# Shaping a minibinder for an acyl-CoA thioesterase

The target is an acyl-CoA thioesterase from Actinomycetota.

Target sequence: MALELGRVTDRKPPFKYASFTRVGFSDTDAQGIVYYGRYLPYFDSARVEYHRHLDMLPTGRQEQELVMRANTIEYHAPATFDDLIEVFIRVSRIGRSSITYDCAAYRAEDDVLMVTAQQTLVLVDLDERRPYPIPDWYREKIGAFEGEDLES

Starting minibinder: SENDEEAYEAAQIEPELIKFLTDFLRGKGPFAEEMKARMHLLPYPYTVSFEVVKKDDKAAWYVQIKNKDGEVVAEIRFGEDGVEVEFLQ

Predicted complex (target, then binder):
């Protein structure tokens, strides 16, 4: 079994995967709460674990990379030092060049919803600076995992 | 469905603009302290959204902050011609 920080779960449909991270001192502001933009690294890490779980992480240099096009983040409750965050993540839609991820961050100890996000990333060649179509193998792996919950 | 122009604009974002947005989201850069103070006054839930847009035929970041009633309370644009911030409430 590969080493990963997340696990498959059915606790919050339609999500099928979640990863854990701990709030450290460096994540909090002067009032002791996680600063609004600090959740993005938590979501980035969850996305990496999601791709690791699906054997989608690249090996070596890549000519195309996913870059952020849009992000909508809703803040429902604060997180504080030493909270354990469970970040649920799924792919909700795959466009021609884009992938949309849904994220929901809960405090693991009491299941309080803290932050949600919807993130659309575009596959681009950074040197040529143009989008590339999402490859069939991306669609196949994500489609097999997300099943009927994947929009088209 | 995906808009081809939107995908192209995302590919055109200059790396420096990505850095400016990242700094803003981490509470750094221009207007960081005023933005922190204002954000601490927003009751939950609130929304921060950002997306790539076209401004004067160039790619830029457009950021909106909305309060619990869905009203826009701040807009920020990070473009090649600088950062524009407007506080609406």
């Amino acid at each position: 079994m590969a080493l990963e920080l997340g696990r498959v779960t059915d606790r919050k449909p339609p999500f099928k995967y979640a990863s854990f991270t701990r709030v450290g001192f460096s994540d909090t502001d002067a009032q002791g709460i996680v600063y609004y933009g600090r959740y993005l690294p938590y979501f980035d890490s969850a996305r990496v674990e999601y791709h690791r779980h699906l054997d989608m992480l690249p090996t070596g240099r890549q000519e195309q990379e996913l870059v952020m096009r849009a992000n909508t983040i809703e803040y429902h409750a604060p997180a504080t030092f030493d909270d354990l965050i469970e970040v649920f993540i799924r792919v909700s839609r795959i466009g021609r060049s884009s992938i949309t991820y849904d994220c929901a961050a809960y405090r693991a100890e009491d299941d309080v919803l803290m932050v949600t996000a919807q993130q659309t990333l575009v596959l681009v060649d950074l040197d040529e600076r143009r989008p590339y179509p999402i490859p069939d193998w991306y669609r196949e792996k994500i489609g097999a995992f997300e099943g009927e919950d994947l929009e088209s | 469905s995906e808009n081809d122009e939107e995908a192209y604009e995302a590919a055109q974002i200059e790396p420096e603009l990505i850095k400016f947005l990242t700094d803003f989201l981490r509470g750094k850069g221009p207007f960081a302290e005023e933005m922190k103070a204002r954000m601490h006054l927003l009751p939950y839930p609130y929304t921060v959204s950002f997306e790539v847009v076209k401004k004067d035929d160039k790619a830029a970041w457009y950021v909106q902050i909305k309060n619990k009633d869905g009203e826009v309370v701040a807009e920020i644009r990070f473009g090649e011609d600088g950062v524009e911030v407007e506080f609406l409430q």

All structures and effects on binding described here are computed predictions, not measurements.

## The first strand and the end of the first helix

Round 1 makes p.Tyr46Met+p.Ser49Thr in the binder's first strand. Tyr46 lies against target Tyr75 and pairs with its backbone, while Ser49 touches target Thr72. Predicted binding is far weaker, so the starting design remains the running best. Both new residues keep those contacts. Methionine may be a poor substitute for a flat ring, though threonine could also be responsible.

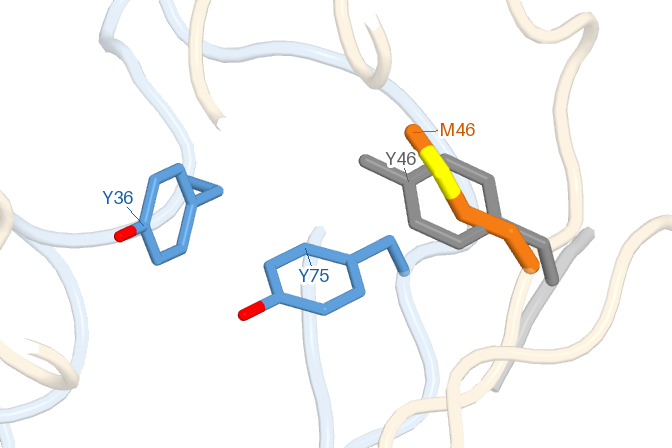
Close-up of p.Tyr46Met by target Tyr36 and Tyr75, with the old side chain gray, the new one orange and target residues blue. Only one of the repeated predictions is pictured each time, with dashes for its possible hydrogen bonds; only those that persist from model to model count as bonds in the text.

Round 2 tries p.Leu25Val+p.Tyr46Arg+p.Glu51Asp. Leu25 touches target Leu40 and shares a backbone hydrogen bond with Gly37, Tyr46 meets target Tyr75, and Glu51 rests on target Ala70. The trio ranks much worse and is dropped. Val25 loses the backbone bond, and position 46 again lacks a ring. Together these may outweigh Asp51's new salt bridge to target Arg69.

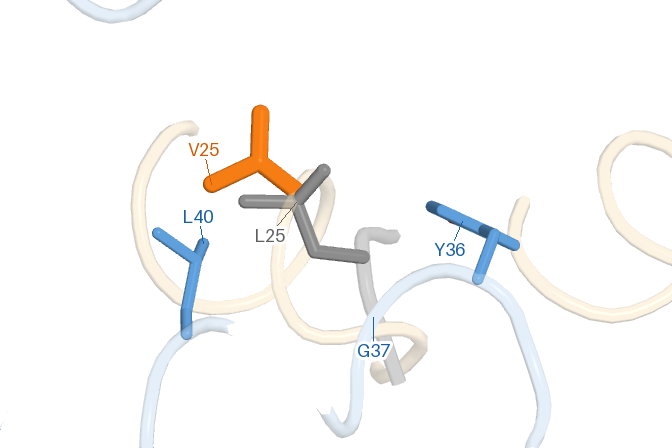
p.Leu25Val beside target Tyr36, Gly37 and Leu40.

In round 3, p.Phe24Leu+p.Glu51Ala replaces a ring against target Tyr36 and the glutamate over target Ala70. The pair is predicted to be harmful. Leu24 keeps its backbone hydrogen bond to Tyr36 but loses the packing, and Ala51 hardly reaches the target. The smaller side chains probably cover less surface.

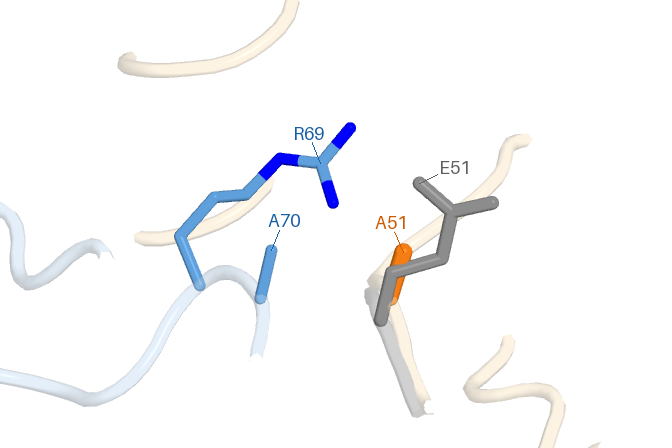
p.Glu51Ala near target Arg69 and Ala70.

## The helices and their neighbors

Round 4 brings p.Ala11Met+p.Met35Val+p.His40Gln. Ala11 nestles against target Val124 and Arg130, Met35 grazes target Tyr36, and His40 hydrogen-bonds to target Asp29 and Gln31. This design ranks worse. Met11 reaches target Val124 and Arg129, but neighboring Gln12 loses its bonds to Arg129, and Gln40 keeps neither histidine bond. Crowding at 11 and lost polar contacts are both plausible costs.

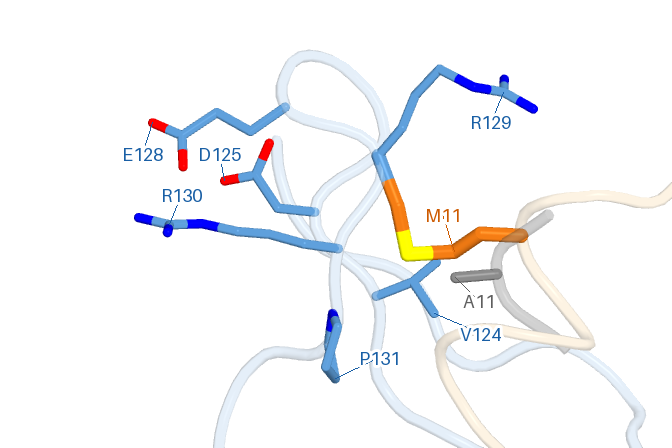
p.Ala11Met among target Val124, Arg129, Arg130 and Pro131.

Round 5 is p.Glu6Phe+p.Glu51Pro+p.Val52Ile. Glu6 forms a salt bridge with target Arg69, Val52 pairs with that arginine's backbone, and Glu51 touches target Ala70. The combination is computed to be unfavorable. Phe6 and Ile52 still touch Arg69, but the salt bridge and backbone bond disappear. Proline suits strands poorly and may distort the pairing next door.

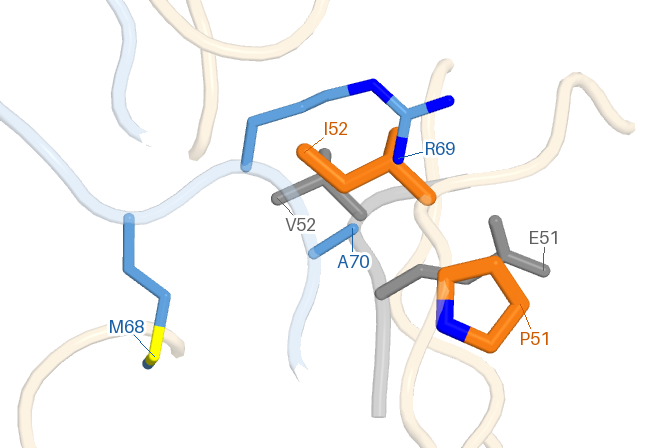
p.Val52Ile and p.Glu51Pro along target Met68, Arg69 and Ala70.

Round 6, p.Tyr8Asp+p.Leu25Gln, changes the residues lying against target Pro131 and Leu40, respectively. The design is predicted to bind far worse. The binder shifts, and both new side chains only brush the target. Polar groups likely serve these two nonpolar spots badly.

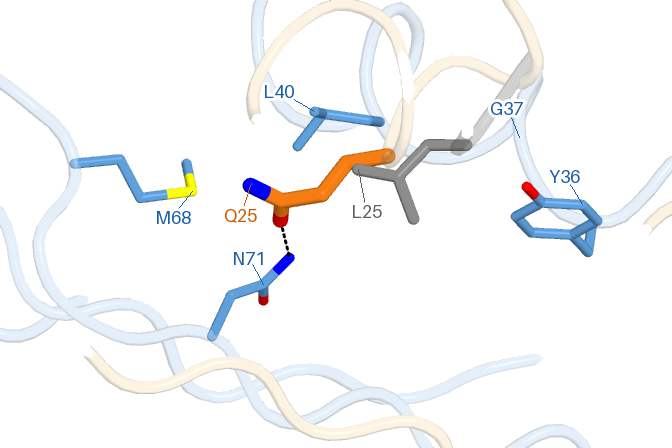
p.Leu25Gln with target Tyr36, Gly37, Leu40, Met68 and Asn71.

Round 7 combines p.Glu2Arg+p.Met39Ile+p.Ser49Asn. Glu2 hydrogen-bonds to the target backbone from Arg96 to Ser98, Met39 touches target Tyr36, and Ser49 touches target Thr72. Predicted binding is weaker. Ile39 retains its contact and Asn49 adds a hydrogen bond to Thr72, but Arg2 lets go, presumably because arginine cannot accept hydrogen bonds as glutamate does.

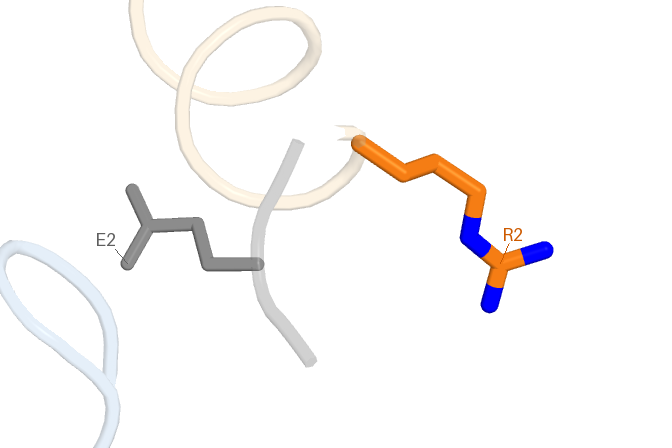
p.Glu2Arg, with the old binder laid onto the new pose and no target residue close enough to draw.

Round 8 tests p.Lys36Ala+p.Trp61Met. The binder's Lys36 has no stable partner, whereas Trp61 leans on target Met68. The result ranks worse. Ala36 gains contact with target Tyr35 and Tyr36, but Met61 makes no lasting contact. Losing the broad tryptophan ring may cost more than alanine supplies.

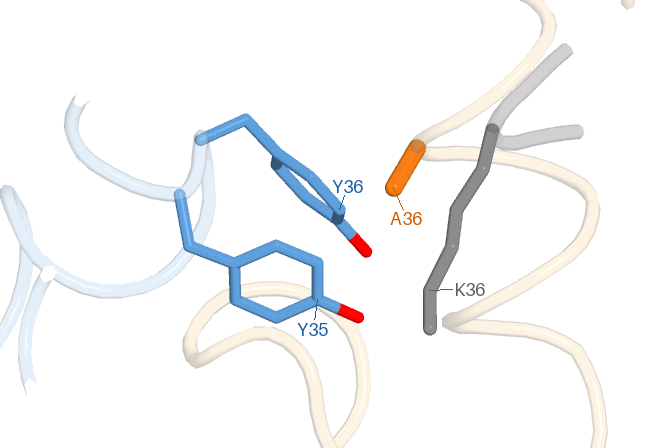
p.Lys36Ala next to target Tyr35 and Tyr36.

Round 9 applies p.Ala10Gln+p.Gln12Leu+p.Phe50Leu. Ala10 sits against target Arg69 and Val122, Gln12 hydrogen-bonds to target Arg129, and Phe50 spans target Leu40, Met68 and Asn71. These mutations are predicted to be harmful together. Gln10 and Leu12 lose their predecessors' contacts. Leu50 keeps its backbone pairing with Asn71 but misses Leu40, suggesting that a ring fills this space better.

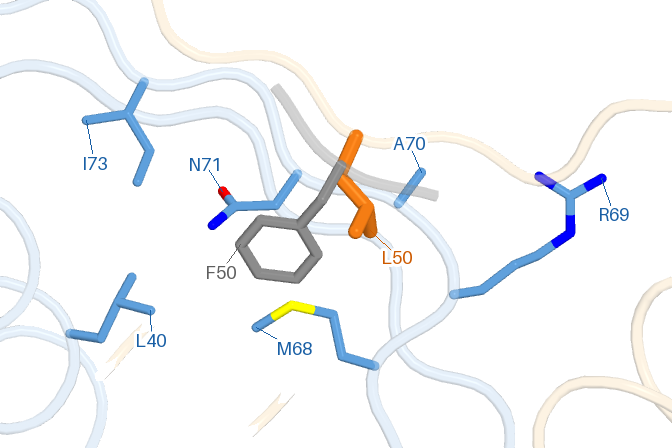
p.Phe50Leu amid target Leu40, Met68, Asn71 and Ile73.

In round 10, p.Asp4Phe+p.Ala10Glu alters a salt bridge to target Arg96 and the small contact with target Arg69 and Val122. The pair ranks far worse. The binder moves, bringing Phe4 to target Ala70 and Thr120 and leaving Glu10 without a partner. Like glutamine, glutamate may be too large for position 10.

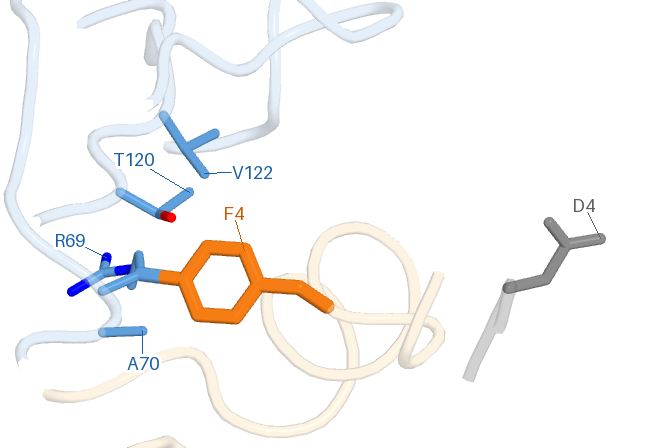
p.Asp4Phe near target Arg69, Ala70, Thr120 and Val122, with the old binder laid onto the new pose.

## The strand along target Asn71 to Tyr75

Round 11 introduces p.Ser1Trp+p.Leu25Ser+p.Tyr46Trp. Ser1 is unengaged, Leu25 meets target Gly37 and Leu40, and Tyr46 meets target Tyr75. The set is computed to be unfavorable. Trp1 finds target Arg69, Ala70 and Thr120, and Trp46 touches both Tyr36 and Tyr75, yet Ser25 is nearly out of contact. Losing leucine's packing is again a suspect.

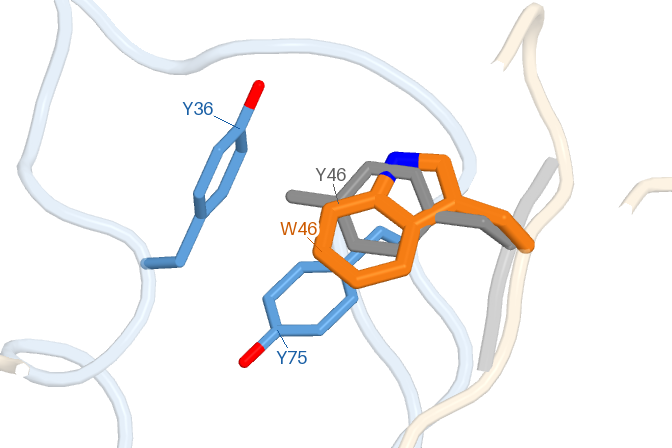
p.Tyr46Trp by target Tyr36 and Tyr75.

Round 12 is p.Asp4Gln+p.Val48Tyr. Asp4 bridges to target Arg96, while Val48 touches target Tyr75 and pairs with the backbone of Ile73. Predicted binding is much weaker. Gln4 loses the salt bridge, and Tyr48 keeps only the backbone bond. The ring may be too bulky where valine fits, though the lost charge could matter too.

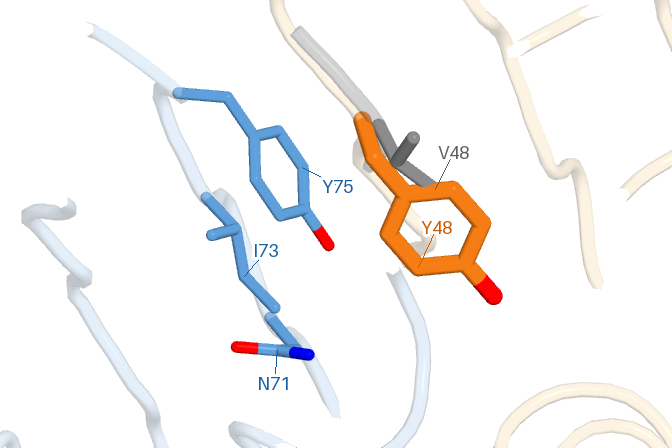
p.Val48Tyr alongside target Asn71, Ile73 and Tyr75.

Round 13, p.Tyr8Phe+p.Tyr46Leu, swaps the tyrosines resting on target Pro131 and Tyr75. It ranks far worse. Phe8 only skims Pro131, and Leu46 pairs with Tyr75's backbone without packing against it. This fits a preference for a ring at 46, although position 8 loses contact as well.

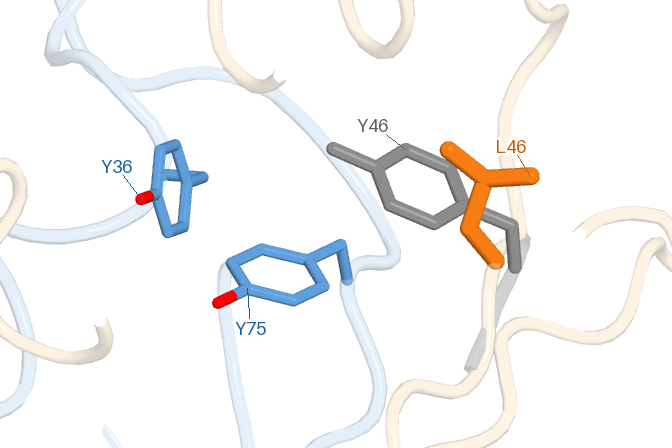
p.Tyr46Leu near target Tyr36 and Tyr75.

Round 14 makes p.Glu14Lys+p.Phe50Tyr. Glu14 has a salt bridge to target Arg129, and Phe50 lies across target Leu40, Met68 and Asn71. The pair is predicted to be helpful and becomes the running best. Lys14 has no steady partner. Tyr50 gives up Met68 but keeps Leu40 and the strand pairing, and adds a hydrogen bond to Asn71. That bond is an appealing explanation, but neither mutation is tested alone.

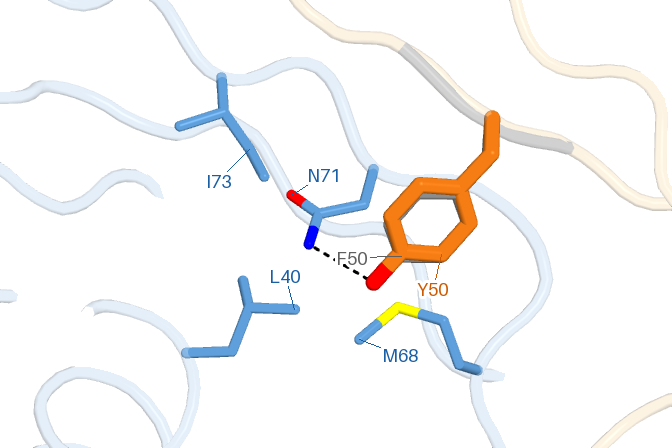
p.Phe50Tyr among target Leu40, Met68, Asn71 and Ile73.

Building on that design, round 15 tries p.Thr22Asp+p.Phe24Leu+p.Tyr46Phe. Thr22 makes no regular contact, Phe24's backbone bonds to target Tyr36, and Tyr46 lies on target Tyr75. The trio is predicted to be harmless, ranking about level, and is not kept. Neither Asp22 nor Leu24 engages the target, while Phe46 touches Tyr36 and Tyr75. The ring at 46 seems to matter more than its hydroxyl.

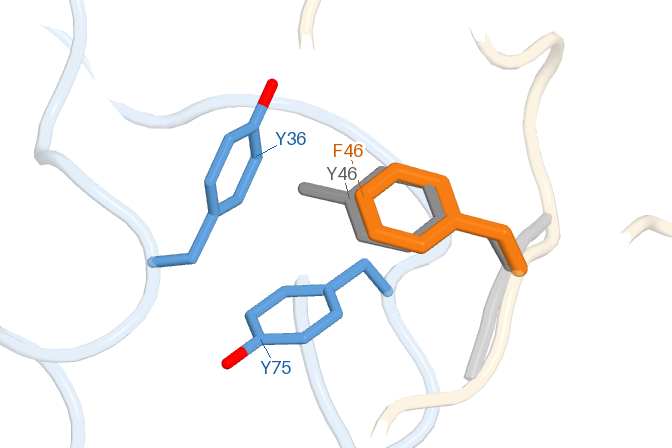
p.Tyr46Phe with target Tyr36 and Tyr75.

## The first helix and the surface around target Arg69

Round 16 tests p.Asp4Tyr+p.Met39Phe+p.Glu51Asp, at residues that contact target Arg96, Tyr36 and Ala70, respectively. The design is predicted to bind worse. Tyr4 reaches target Arg69, Ser98, Val122 and Pro131, but the salt bridge goes, along with hydrogen bonds from the binder's Glu2. Phe39 disengages and Asp51 nearly does. These losses apparently outweigh the new packing.

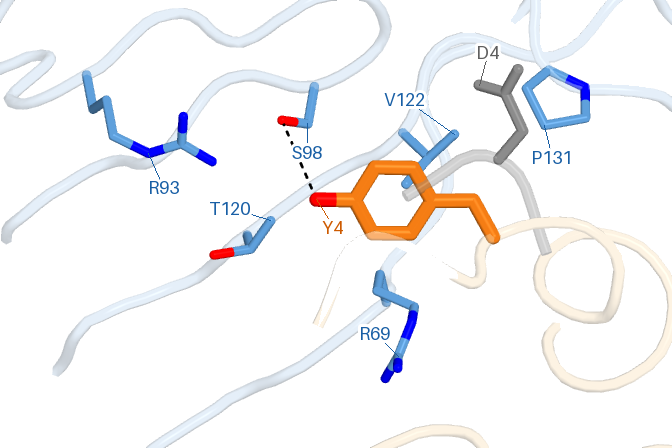
p.Asp4Tyr near target Arg69, Ser98, Val122 and Pro131, with the old binder laid onto the new pose.

Round 17 brings p.Ala11Ser+p.Phe31Tyr+p.Pro43Ala. Ala11 touches target Val124 and Arg130 and bonds through its backbone to Arg129; the two loop residues have no stable target contact. This design ranks better and takes over as the running best. The binder shifts, placing Ser11 against target Val67 and letting Asp4 bridge to target Arg69 and touch Val122 and Pro131. Tyr31 and Ala43 remain unengaged. The new seating may explain the gain, but the contacts don't reveal which mutation causes it.

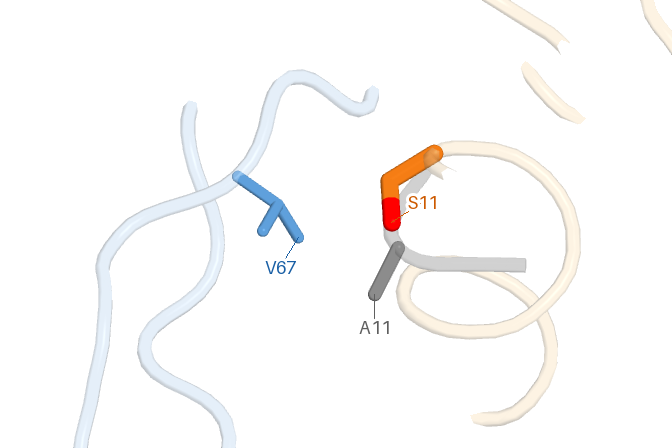
p.Ala11Ser beside target Val67, with the old binder laid onto the new pose.

Round 18 applies p.Ser11Phe+p.Ser49Thr+p.Glu51Leu to residues touching target Val67, Thr72 and Ala70, respectively. It is computed to be strongly unfavorable and is dropped. Thr49 gains a hydrogen bond to Thr72 and Leu51 adds contact with target Arg69, but Phe11 only grazes the target and Asp4 loses its new partners. A bulky residue at 11 may unseat the helix.

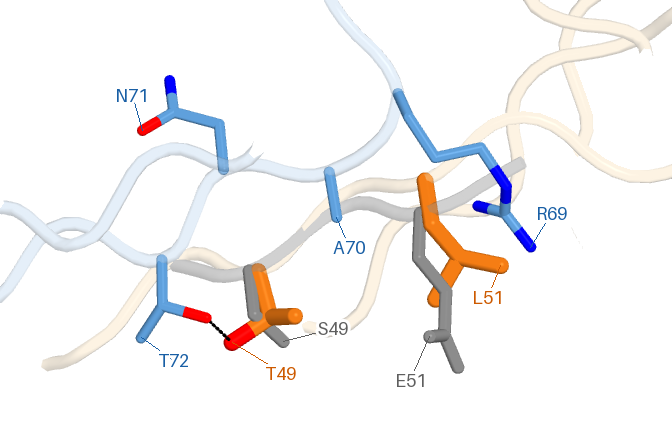
p.Ser49Thr and p.Glu51Leu along target Arg69, Ala70, Asn71 and Thr72.

## The interface as a whole

The overall best design comes from round 17 and carries p.Ala11Ser+p.Glu14Lys+p.Phe31Tyr+p.Pro43Ala+p.Phe50Tyr. It ranks far better than the start, with a confidently predicted interface.

Final sequence: SENDEEAYEASQIKPELIKFLTDFLRGKGPYAEEMKARMHLLAYPYTVSYEVVKKDDKAAWYVQIKNKDGEVVAEIRFGEDGVEVEFLQ

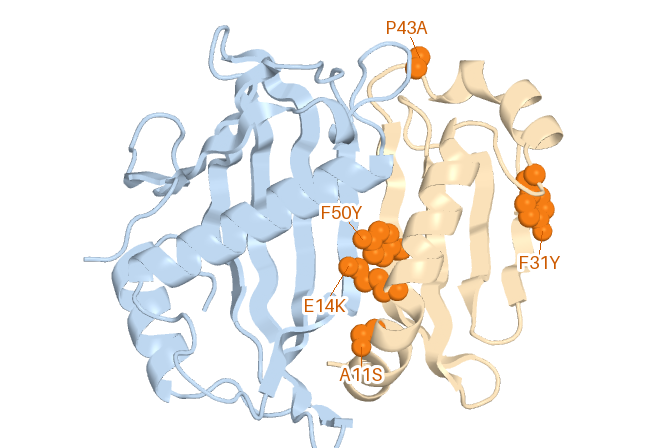
The whole final complex, with the target pale blue, the binder pale orange and side chains that differ from the start as orange spheres.

Every round changes several residues, so preferences at single positions are inferences. The predictions favor a binder strand whose residues 46, 48, 50 and 52 pair with the backbone of target Tyr75, Ile73, Asn71 and Arg69. They favor tyrosine or phenylalanine at 46, compact valine at 48, and a ring at 50, where tyrosine can also hydrogen-bond to Asn71. The binder's Tyr44 covers target Tyr75 to Pro78, and Trp61 covers target Met68 and Arg69.

On the first helix, the predictions favor acidic side chains facing the target's arginines, with Asp4 meeting Arg69 and Glu5 meeting Arg130. They also favor tyrosine at 8 against target Val124 and Arg129, small residues at 10 and 11, and leucine at 25, which ends up on target Tyr36.

They disfavor bulk at 10, 11 and 48, nonaromatic residues at 46, polar residues at 25, and removing the charge at 4. Every design that replaces Ser49 or Glu51 also ranks worse, even when the replacement adds a hydrogen bond or salt bridge.